# Antibody swaps on the copper chaperone CopZ

The target was CopZ from Alkalibaculum, a small copper chaperone, and the binder was an antibody Fv with one heavy and one light variable domain. The site posed a mixed chemical problem. Oily side chains sat among lysines, an arginine and acids, and beside them ran a polar loop whose exposed backbone wanted hydrogen bonds. A good binder had to cover the grease, answer the charges and satisfy the loop together. No lab measurement supports what follows: the structures and the binding outcomes alike were computed.

Target sequence: MKKTRLCIDGIVDKETQDRVIHQLYNMNGIREAQLSSDKQAIEVIYDEKTSSEEINNHLQNNGYKIFK

Starting antibody, heavy chain then light chain: VH: EVHLQQSGPELVKPGASVKMSCKTSGYSITYYSFHWMKQSHGKSLEWIGGINVANGETTYNQKFKVRATLTVGRSSSTAYMDLRSLTSEDSAVYYCVRRENYGNLRSEVWGAGTTVTVSS VL: DIVLTQSPGSLTVSLGQRATISCRASESLEFDEINFMHWYQQKPGQSPKLLIYRGSKLAFGIPARFNGSGSGTDFALTINPVEADDVATYFCQQDFDSPETFGGGTKLEIK

Predicted complex (target, then binder):
């Protein structure tokens, strides 16, 4: 298992948080997706069925902007 | 509220196939997966596999992968398991489980089970 | 496959007492402080019901007298106080790695 941290435009908005988490669970390999304790990012735990690149692409293809 | 209705009991001969169904009724507020579990009489549970409703992708316990096929009818909200080449060791109760995740919350709804009896 | 070993196989307690059920995993079930281990209750003639998820979190509608603890390879389910309605078999289950696996079960009885 691996972990990635996603800094997403507008993530302070509760509705955006819910939509992003919901969108992530449409992928295979997502084991846990939740708001970080500092509420600045979504933390994702995933397994070998996906990758951080695929997760980023999935969200971008669905209209979310991810920052570094 | 979500309820699962599983298909009725099956009595079959060795070598047969069965196709079990699991229909969702009630309200659903999130994305979900279906999982199938086998429980032989008086024993623990075995996980057969799961199916992601959003994209139809499956994960199988390798023990069952050759003989089991999971599908979902999204418009009917029904999950299916086709189990082939049955032997007496397949006599068990088969549960479908609807598993929903929302952030750090986990919710499961279990069907009442489908009893399969394989008799020679 | 990850093996889950439950102990004891059966347990008899008095009403109002404390019951503790152990689950030991052959590999750590912990990643990033999250434990991929869950507890189920199965009453006679019924399907299993989720009690505790991720080692310690109460499932919806489960009373607080059920408590999950432990991490990594060693986990416990504690029922305190035990009530008549708690007569059941209890299973631990992991989804850390594929295939998902279950413990052999612990049957709780009341004397």
């Amino acid at each position: 298992m691996k972990k990635t941290r996603l800094c997403i435009d507008g993530i302070v908005d509760k509705e955006t948080q819910d939509r992003v988490i919901h969108q992530l669970y449409n992928m295979n390999g997502i084991r846990e997706a939740q708001l970080s304790s500092d509420k600045q990012a979504i933390e994702v735990i995933y397994d070998e069925k996906t990758s951080s690149e695929e997760i980023n692409n999935h969200l971008q293809n669905n209209g979310y902007k991810i920052f570094k | 509220e979500v309820h699962l209705q599983q298909s009725g009991p099956e009595l079959v001969k060795p070598g047969a196939s069965v196709k079990m169904s699991c229909k969702t009724s009630g309200y659903s507020i999130t994305y979900y997966s279906f999982h199938w579990m086998k429980q032989s009489h008086g024993k623990s549970l075995e996980w057969i596999g799961g199916i992601n409703v959003a994209n139809g992708e499956t994960t199988y316990n390798q023990k069952f992968k050759v003989r089991a096929t999971l599908t979902v009818g999204r418009s009917s909200s029904t999950a299916y398991m086709d189990l082939r080449s049955l032997t007496s060791e397949d006599s068990a109760v088969y549960y479908c489980v609807r598993r929903e995740n929302y952030g750090n919350l986990r919710s499961e709804v279990w069907g009442a089970g489908t009893t399969v009896t394989v008799s020679s | 496959d990850i093996v889950l070993t439950q102990s004891p196989g059966s347990l008899t307690v008095s009403l109002g007492q404390r019951a503790t059920i152990s689950c030991r995993a052959s590999e750590s079930l912990e990643f990033d402080e999250i434990n991929f281990m869950h507890w189920y209750q199965q009453k006679p003639g019924q399907s299993p019901k989720l009690l505790i998820y991720r080692g310690s979190k109460l499932a919806f509608g489960i009373p607080a007298r059920f408590n999950g603890s432990g991490s990594g390879t060693d986990f416990a389910l504690t029922i305190n106080p035990v009530e008549a309605d708690d007569v059941a078999t209890y299973f631990c289950q992991q989804d850390f790695d594929s295939p998902e696996t279950f413990g052999g079960g612990t049957k709780l009885e009341i004397k």

Antibody residues are counted sequentially along each chain, not in an antibody numbering scheme. In the starting model, the light chain covered the target's Met1, Lys2, Lys3, Arg31, Glu32 and Ile45, while the heavy chain worked mainly on Tyr25 to Asn28 and the nearby His22. That design was the first parent.

Round 1. The swap was F31L in light CDR-L1. I'd call light F31L a predicted loser for binding the target. In the parent, light Phe31 rested against the target's Met1, Lys2, Lys3 and Ile45. The leucine model gave no placement reliable enough to read. Leucine is smaller and lacks an aromatic ring, so it probably covered this patch less well. The parent stayed.

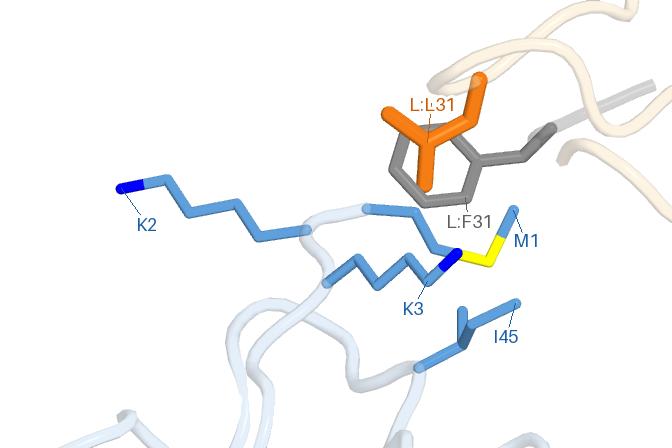
Light F31L beside the target's Met1, Lys2, Lys3 and Ile45, with the old side chain in gray, the new one in orange and target residues in blue. Only one of the repeated predictions is pictured each time, with dashes for its possible hydrogen bonds; the text goes by what most predictions agree on, which may be fewer bonds.

Round 2. Next came N52K in heavy CDR-H2. For the heavy N52K variant, the interface with the target was predicted to bind about as well as before. Heavy Asn52 had hydrogen-bonded to Asn28 and to the backbone of Asn26; Lys52 bonded to the backbone of Met27 instead. Heavy Glu57 gained a salt bridge with the target's Lys49 but lost its hydrogen bond to Asn28. One set of polar contacts seems to have replaced another. The parent stayed.

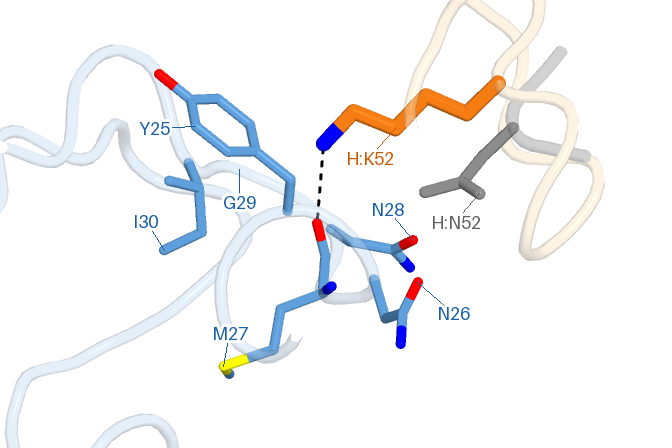
Heavy N52K at the target loop running from Tyr25 to Ile30.

Round 3. The swap was heavy Y102M in CDR-H3, and the predicted binding call was roughly unchanged relative to the parent. Neither tyrosine nor methionine held a steady contact with the target, which probably left little for the change to disturb. The parent stayed.

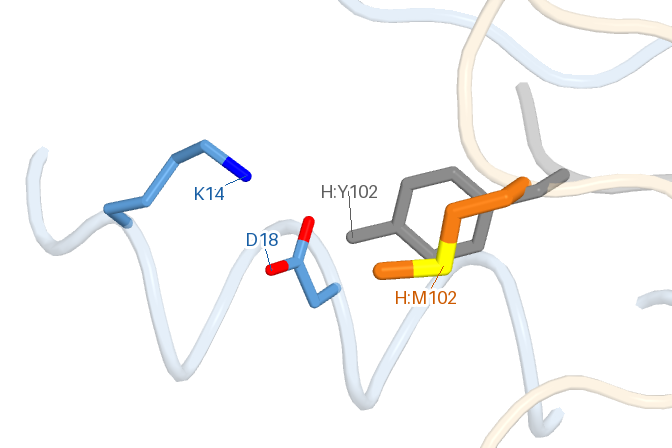
Heavy Y102M, with the target's Lys14 and Asp18 nearby.

Round 4. Three swaps went in together: heavy E57Y in CDR-H2, heavy G103F in CDR-H3 and light F36V in CDR-L1. In terms of predicted binding, the set was a large step backward from the parent. Heavy Glu57 had hydrogen-bonded to the target's Asn28, heavy Gly103 had only brushed Ile21, Tyr25 and Ala33, and light Phe36 had covered Met1 and Arg31. The new model could not be read with confidence. Losing an acid, adding bulk and shrinking an aromatic could each have hurt, and the blame can't be divided. The parent stayed.

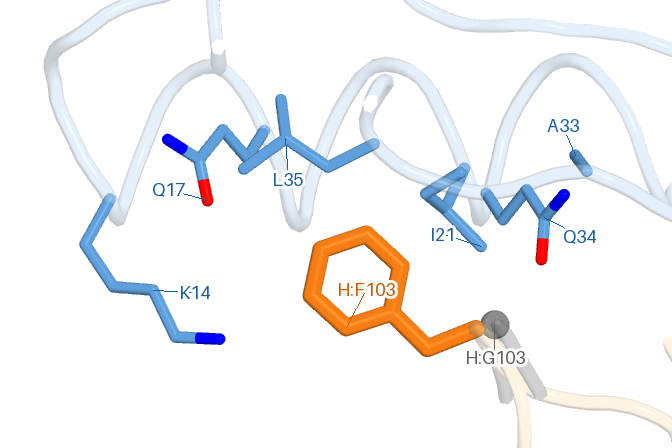
Heavy G103F near the target's Lys14, Gln17, Ile21, Ala33, Gln34 and Leu35.

Round 5. Light Phe36 was swapped again, this time as F36W. I'd call light F36W about neutral for binding the target, as predicted. Tryptophan kept Met1 and Arg31 and added Ile45, as its larger aromatic surface might suggest. Across the interface, though, heavy Asn52 lost its hydrogen bonds to Asn26 and Asn28, which may have offset that gain. The parent stayed.

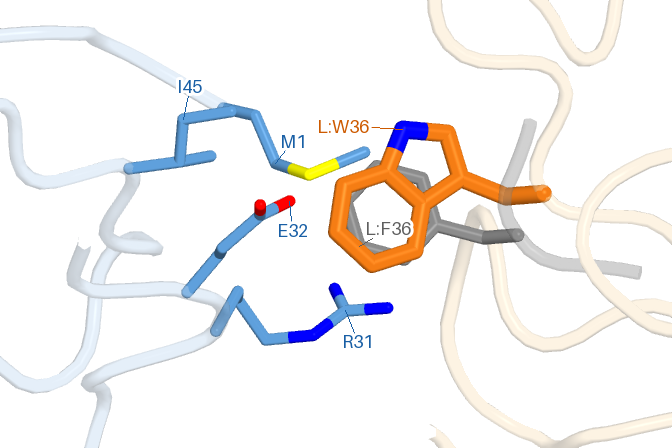
Light F36W against the target's Met1, Arg31, Glu32 and Ile45.

Round 6. The trio was heavy E57N, light F31K and light F36L. For this variant, the interface with the target was predicted to bind far worse. The parent's Glu57 had reached Asn28, and its two phenylalanines had covered Met1, Lys2, Lys3, Arg31 and Ile45. No trustworthy new contacts could be read. F31K put a positive charge beside Lys2 and Lys3, a likely source of repulsion, but the set doesn't isolate it. The parent stayed.

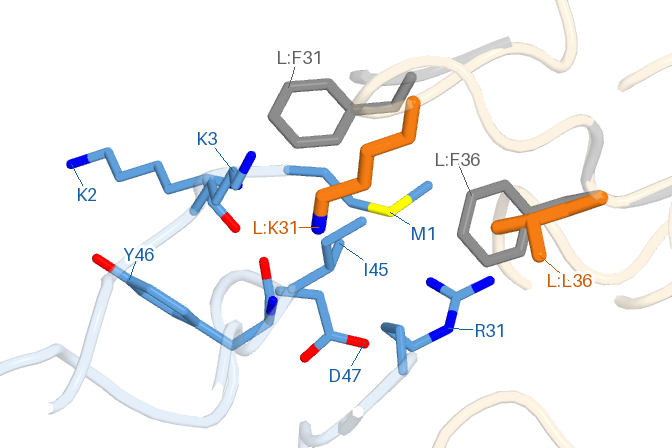
Light F31K and F36L laid onto the earlier pose, near the target's Met1, Lys2, Lys3, Arg31, Ile45, Tyr46 and Asp47.

Round 7. Three light-chain swaps were combined: D32Y and I34L in CDR-L1, and F96L in CDR-L3. The predicted binding call was weakened relative to the parent. Light Asp32 had formed a salt bridge with the target's Lys3, Ile34 had sat against Glu32 and Ile45, and Phe96 had covered Met1. The new arrangement was too uncertain to interpret. D32Y removed the negative charge facing Lys3, a plausible cost, though not one this set can isolate. The parent stayed.

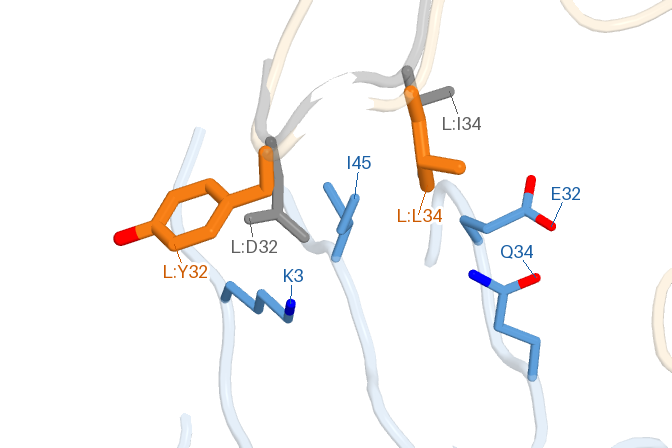
Light I34L and D32Y near the target's Lys3, Glu32, Gln34 and Ile45.

Round 8. This round joined heavy I29L in CDR-H1, light D32R in CDR-L1 and light R54Q in CDR-L2. In terms of predicted binding, the set was a large step backward from the parent. Heavy Ile29 had only grazed His22, but light Asp32 and Arg54 had held salt bridges with the target's Lys3 and Glu32. The model offered no dependable replacement contacts. D32R set positive against positive, and R54Q gave up a charge opposite an acid, so electrostatics probably suffered. The parent stayed.

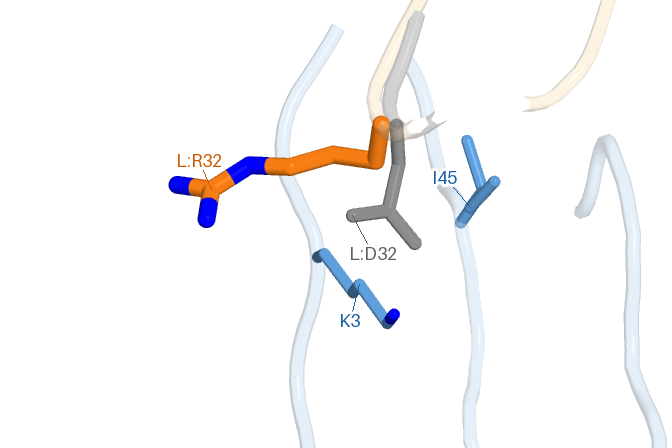
Light D32R facing the target's Lys3 and Ile45.

Round 9. Heavy Y102M and light F36W returned, joined by heavy N104G in CDR-H3. I'd call this trio a predicted winner for binding the target. Heavy Asn104 had barely met Ala33 and Gln34, whereas Gly104 made a backbone hydrogen bond to Glu32. Light Trp36 again added Ile45, and heavy Asn52 again lost its bonds to the loop. Glycine's lack of a side chain may have helped the backbone approach, but N104G was never tried alone, so the credit stays shared. This variant became the parent.

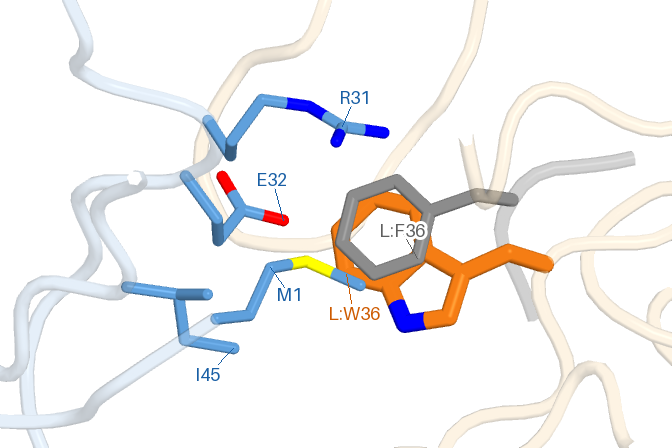
Light F36W, part of the trio, with the target's Met1, Arg31, Glu32 and Ile45.

Round 10. Light F96Y, in CDR-L3, was tried on the new parent. For this variant, the interface with the target was predicted to bind about the same. Both side chains rested on Met1, and tyrosine kept the aromatic ring, which probably explains the small effect. A backbone hydrogen bond from heavy Asn101 to Tyr25 disappeared without a clear penalty. The parent stayed.

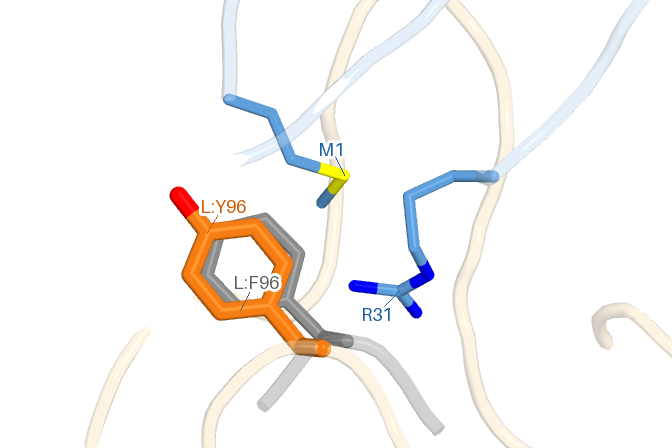
Light F96Y beside the target's Met1 and Arg31.

Round 11. Heavy N52K was tried again, now on the changed background. The predicted binding call was improved relative to the parent. Here Asn52 had made only slight contact with Tyr25 and Met27. Lys52 lay against Tyr25 and hydrogen-bonded to the backbone of Met27 and Ile30. This time the asparagine had no loop hydrogen bonds to give up, which may be why the longer lysine paid off here and not in round 2. This variant became the parent.

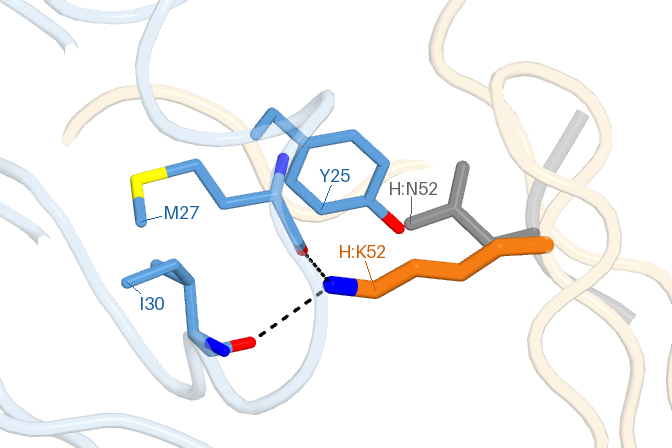
Heavy N52K reaching the target's Tyr25, Met27 and Ile30.

Round 12. The heavy chain took K52R and A54S in CDR-H2 and M102F in CDR-H3. In terms of predicted binding, the set was a step backward from the parent. Arg52 kept Tyr25 and the backbone of Ile30 but lost its bond to Met27. Ser54 exchanged contact with Asn26 for a hydrogen bond to the backbone of Tyr25. Met102 had rested on His22, while Phe102 only skimmed Asp18. Lost contact at 52 and 102 may have mattered, but the swaps weren't separated. The parent stayed.

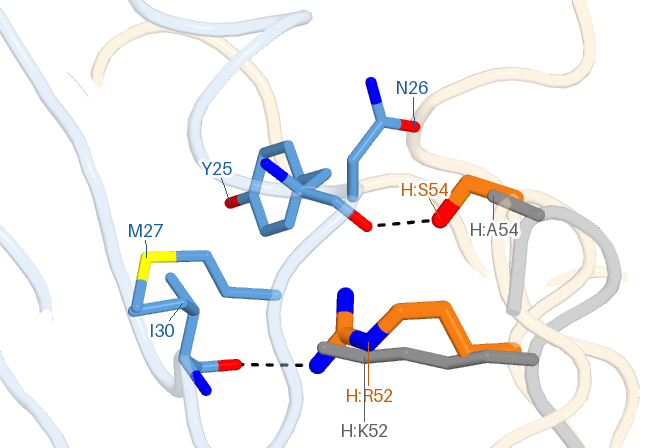
Heavy K52R and A54S around the target's Tyr25, Asn26, Met27 and Ile30.

Round 13. Heavy N101T in CDR-H3 was combined with light F31Y and light F96L. I'd call this set a predicted loser for binding the target. Tyr31 kept most of Phe31's contacts and added hydrogen bonds to the backbone of Met1 and Lys3. Leu96 still touched Met1, and Thr101 made only faint contact with Arg31 and Glu32. The listed contacts don't explain the drop. The parent stayed.

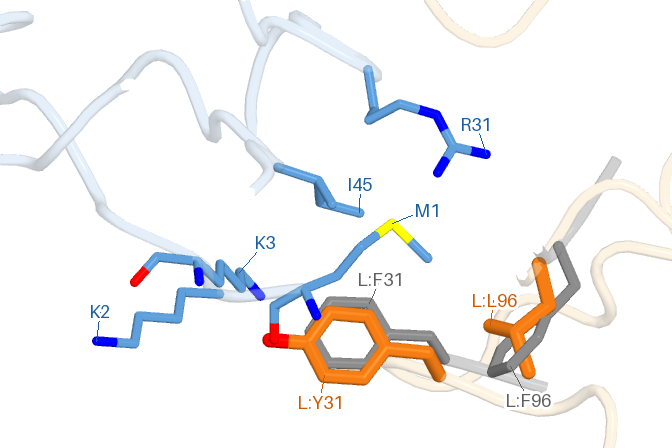
Light F31Y and F96L near the target's Met1, Lys2, Lys3, Arg31 and Ile45.

Round 14. Heavy S28D, in CDR-H1, came next. For this variant, the interface with the target was predicted to bind no differently, give or take. Neither serine nor aspartate had a steady contact with the target, so the added charge probably had little to act on. The parent stayed.

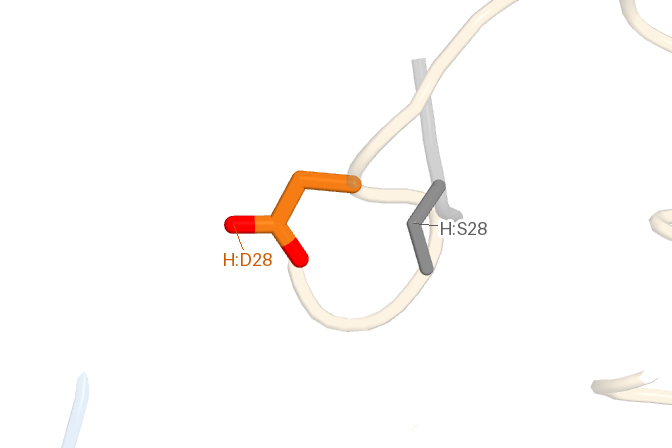
Heavy S28D, with no target residue close enough to be drawn.

Round 15. The swap was light D32E, and the predicted binding call was about unchanged relative to the parent. Glutamate kept the salt bridge with the target's Lys3. It lost contact with Ile45 but no longer sat close to the like-charged Glu43. Keeping the negative charge probably preserved the main interaction. The parent stayed.

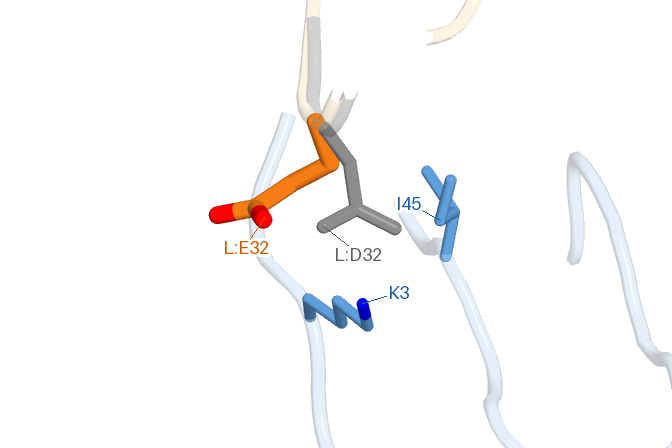
Light D32E facing the target's Lys3 and Ile45.

Round 16. Light D95W was tried in CDR-L3. In terms of predicted binding, it was a large step backward from the parent. Asp95 had made a backbone hydrogen bond to Arg31; Trp95 lay against Arg31 instead, and the whole pose shifted. Light Phe31 lost Met1, and heavy Gly104 lost its bond to Glu32. Tryptophan was probably too bulky for this spot. The parent stayed.

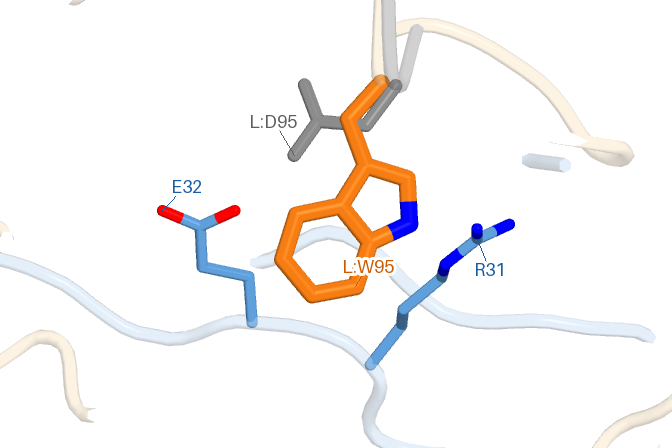
Light D95W, with the old binder laid onto the new pose, near the target's Arg31 and Glu32.

Round 17. Heavy S33N in CDR-H1, heavy N55F in CDR-H2 and light F31L were combined. I'd call the set a heavy predicted loser for binding the target. Phe55 sat against Asn28 but lost Asn55's hydrogen bonds to Asn28 and to the backbone of Asn26 and Met27. Leu31 kept only Met1 from Phe31's four contacts, and residue 33 merely brushed Tyr25 either way. Trading a polar side chain for an oily one at this loop probably hurt, alongside F31L, already a loser alone. The parent stayed.

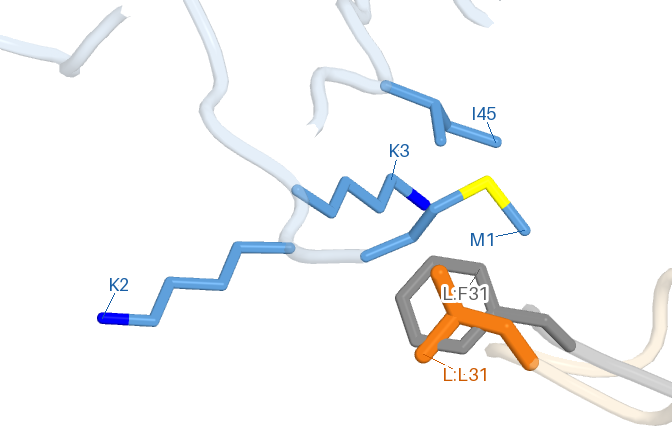
Light F31L by the target's Met1, Lys2, Lys3 and Ile45.

Round 18. The swap was heavy E100Y in CDR-H3. For this variant, the interface with the target was predicted to bind better. Glu100 had no steady contact, and Tyr100 only lightly met His22. Nearby, contact with Asn26 passed from heavy Ala54 to Asn55. These small changes don't fully explain the gain. This variant became the parent.

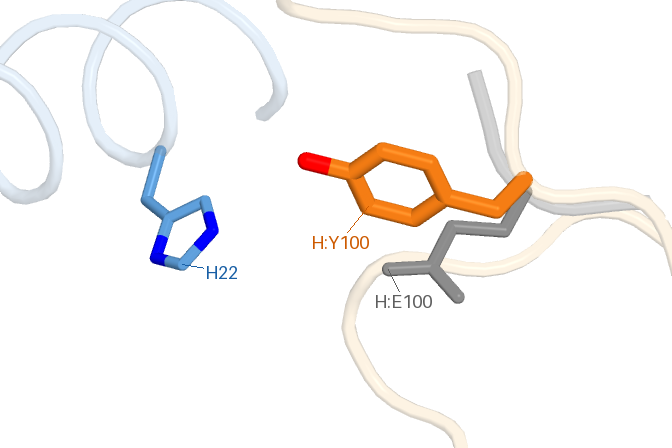
Heavy E100Y beside the target's His22.

The round 18 design was the overall best, predicted to bind far better than the start. It carried heavy N52K, E100Y, Y102M and N104G, and light F36W.

Final antibody, heavy chain then light chain: VH: EVHLQQSGPELVKPGASVKMSCKTSGYSITYYSFHWMKQSHGKSLEWIGGIKVANGETTYNQKFKVRATLTVGRSSSTAYMDLRSLTSEDSAVYYCVRRYNMGGLRSEVWGAGTTVTVSS VL: DIVLTQSPGSLTVSLGQRATISCRASESLEFDEINWMHWYQQKPGQSPKLLIYRGSKLAFGIPARFNGSGSGTDFALTINPVEADDVATYFCQQDFDSPETFGGGTKLEIK

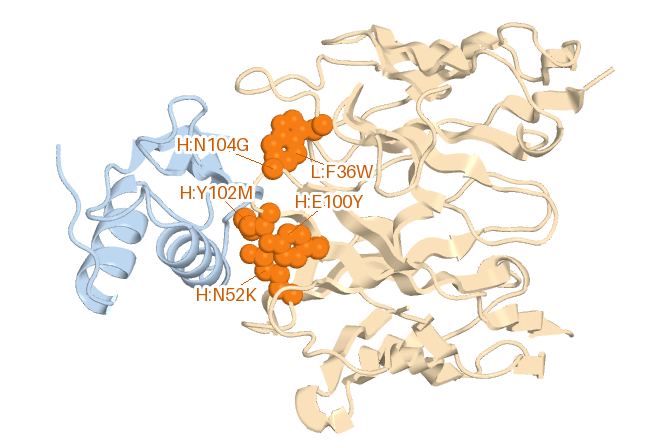
The whole final complex, with the target in pale blue, the binder in pale orange and the side chains that differ from the start as orange spheres.

What did this target want? The predictions favored an aromatic light-chain surface over Met1, Lys2, Lys3, Arg31 and Ile45. Phenylalanine suited light 31, where leucine lost on its own. Light 36 accepted phenylalanine or tryptophan, and light 96 phenylalanine or tyrosine; smaller aliphatic residues there appeared only in losing sets, so the case against them is suggestive.

Charge needed matching. An acid at light 32 answered Lys3, and aspartate and glutamate did about equally well. Arginine at light 54 paired with Glu32, though its loss was tested only in company. Light 95 was a place to avoid tryptophan.

On the heavy chain, the loop favored polar reach: lysine at 52, once the background suited it, with asparagine at 55 and an acid at 57, which in the final model bridged to Lys49. The alternatives at 55 and 57 failed only in groups. Glycines at 103 and 104 offered backbone hydrogen bonds to Glu32, so bulk there looks risky, though neither position was isolated. Tyrosine at 100 helped by itself, for reasons the contacts leave partly open. Methionine at 102 was neutral alone, yet in the final model it met Ile21, Tyr25, Ile30, Glu32 and Ala33.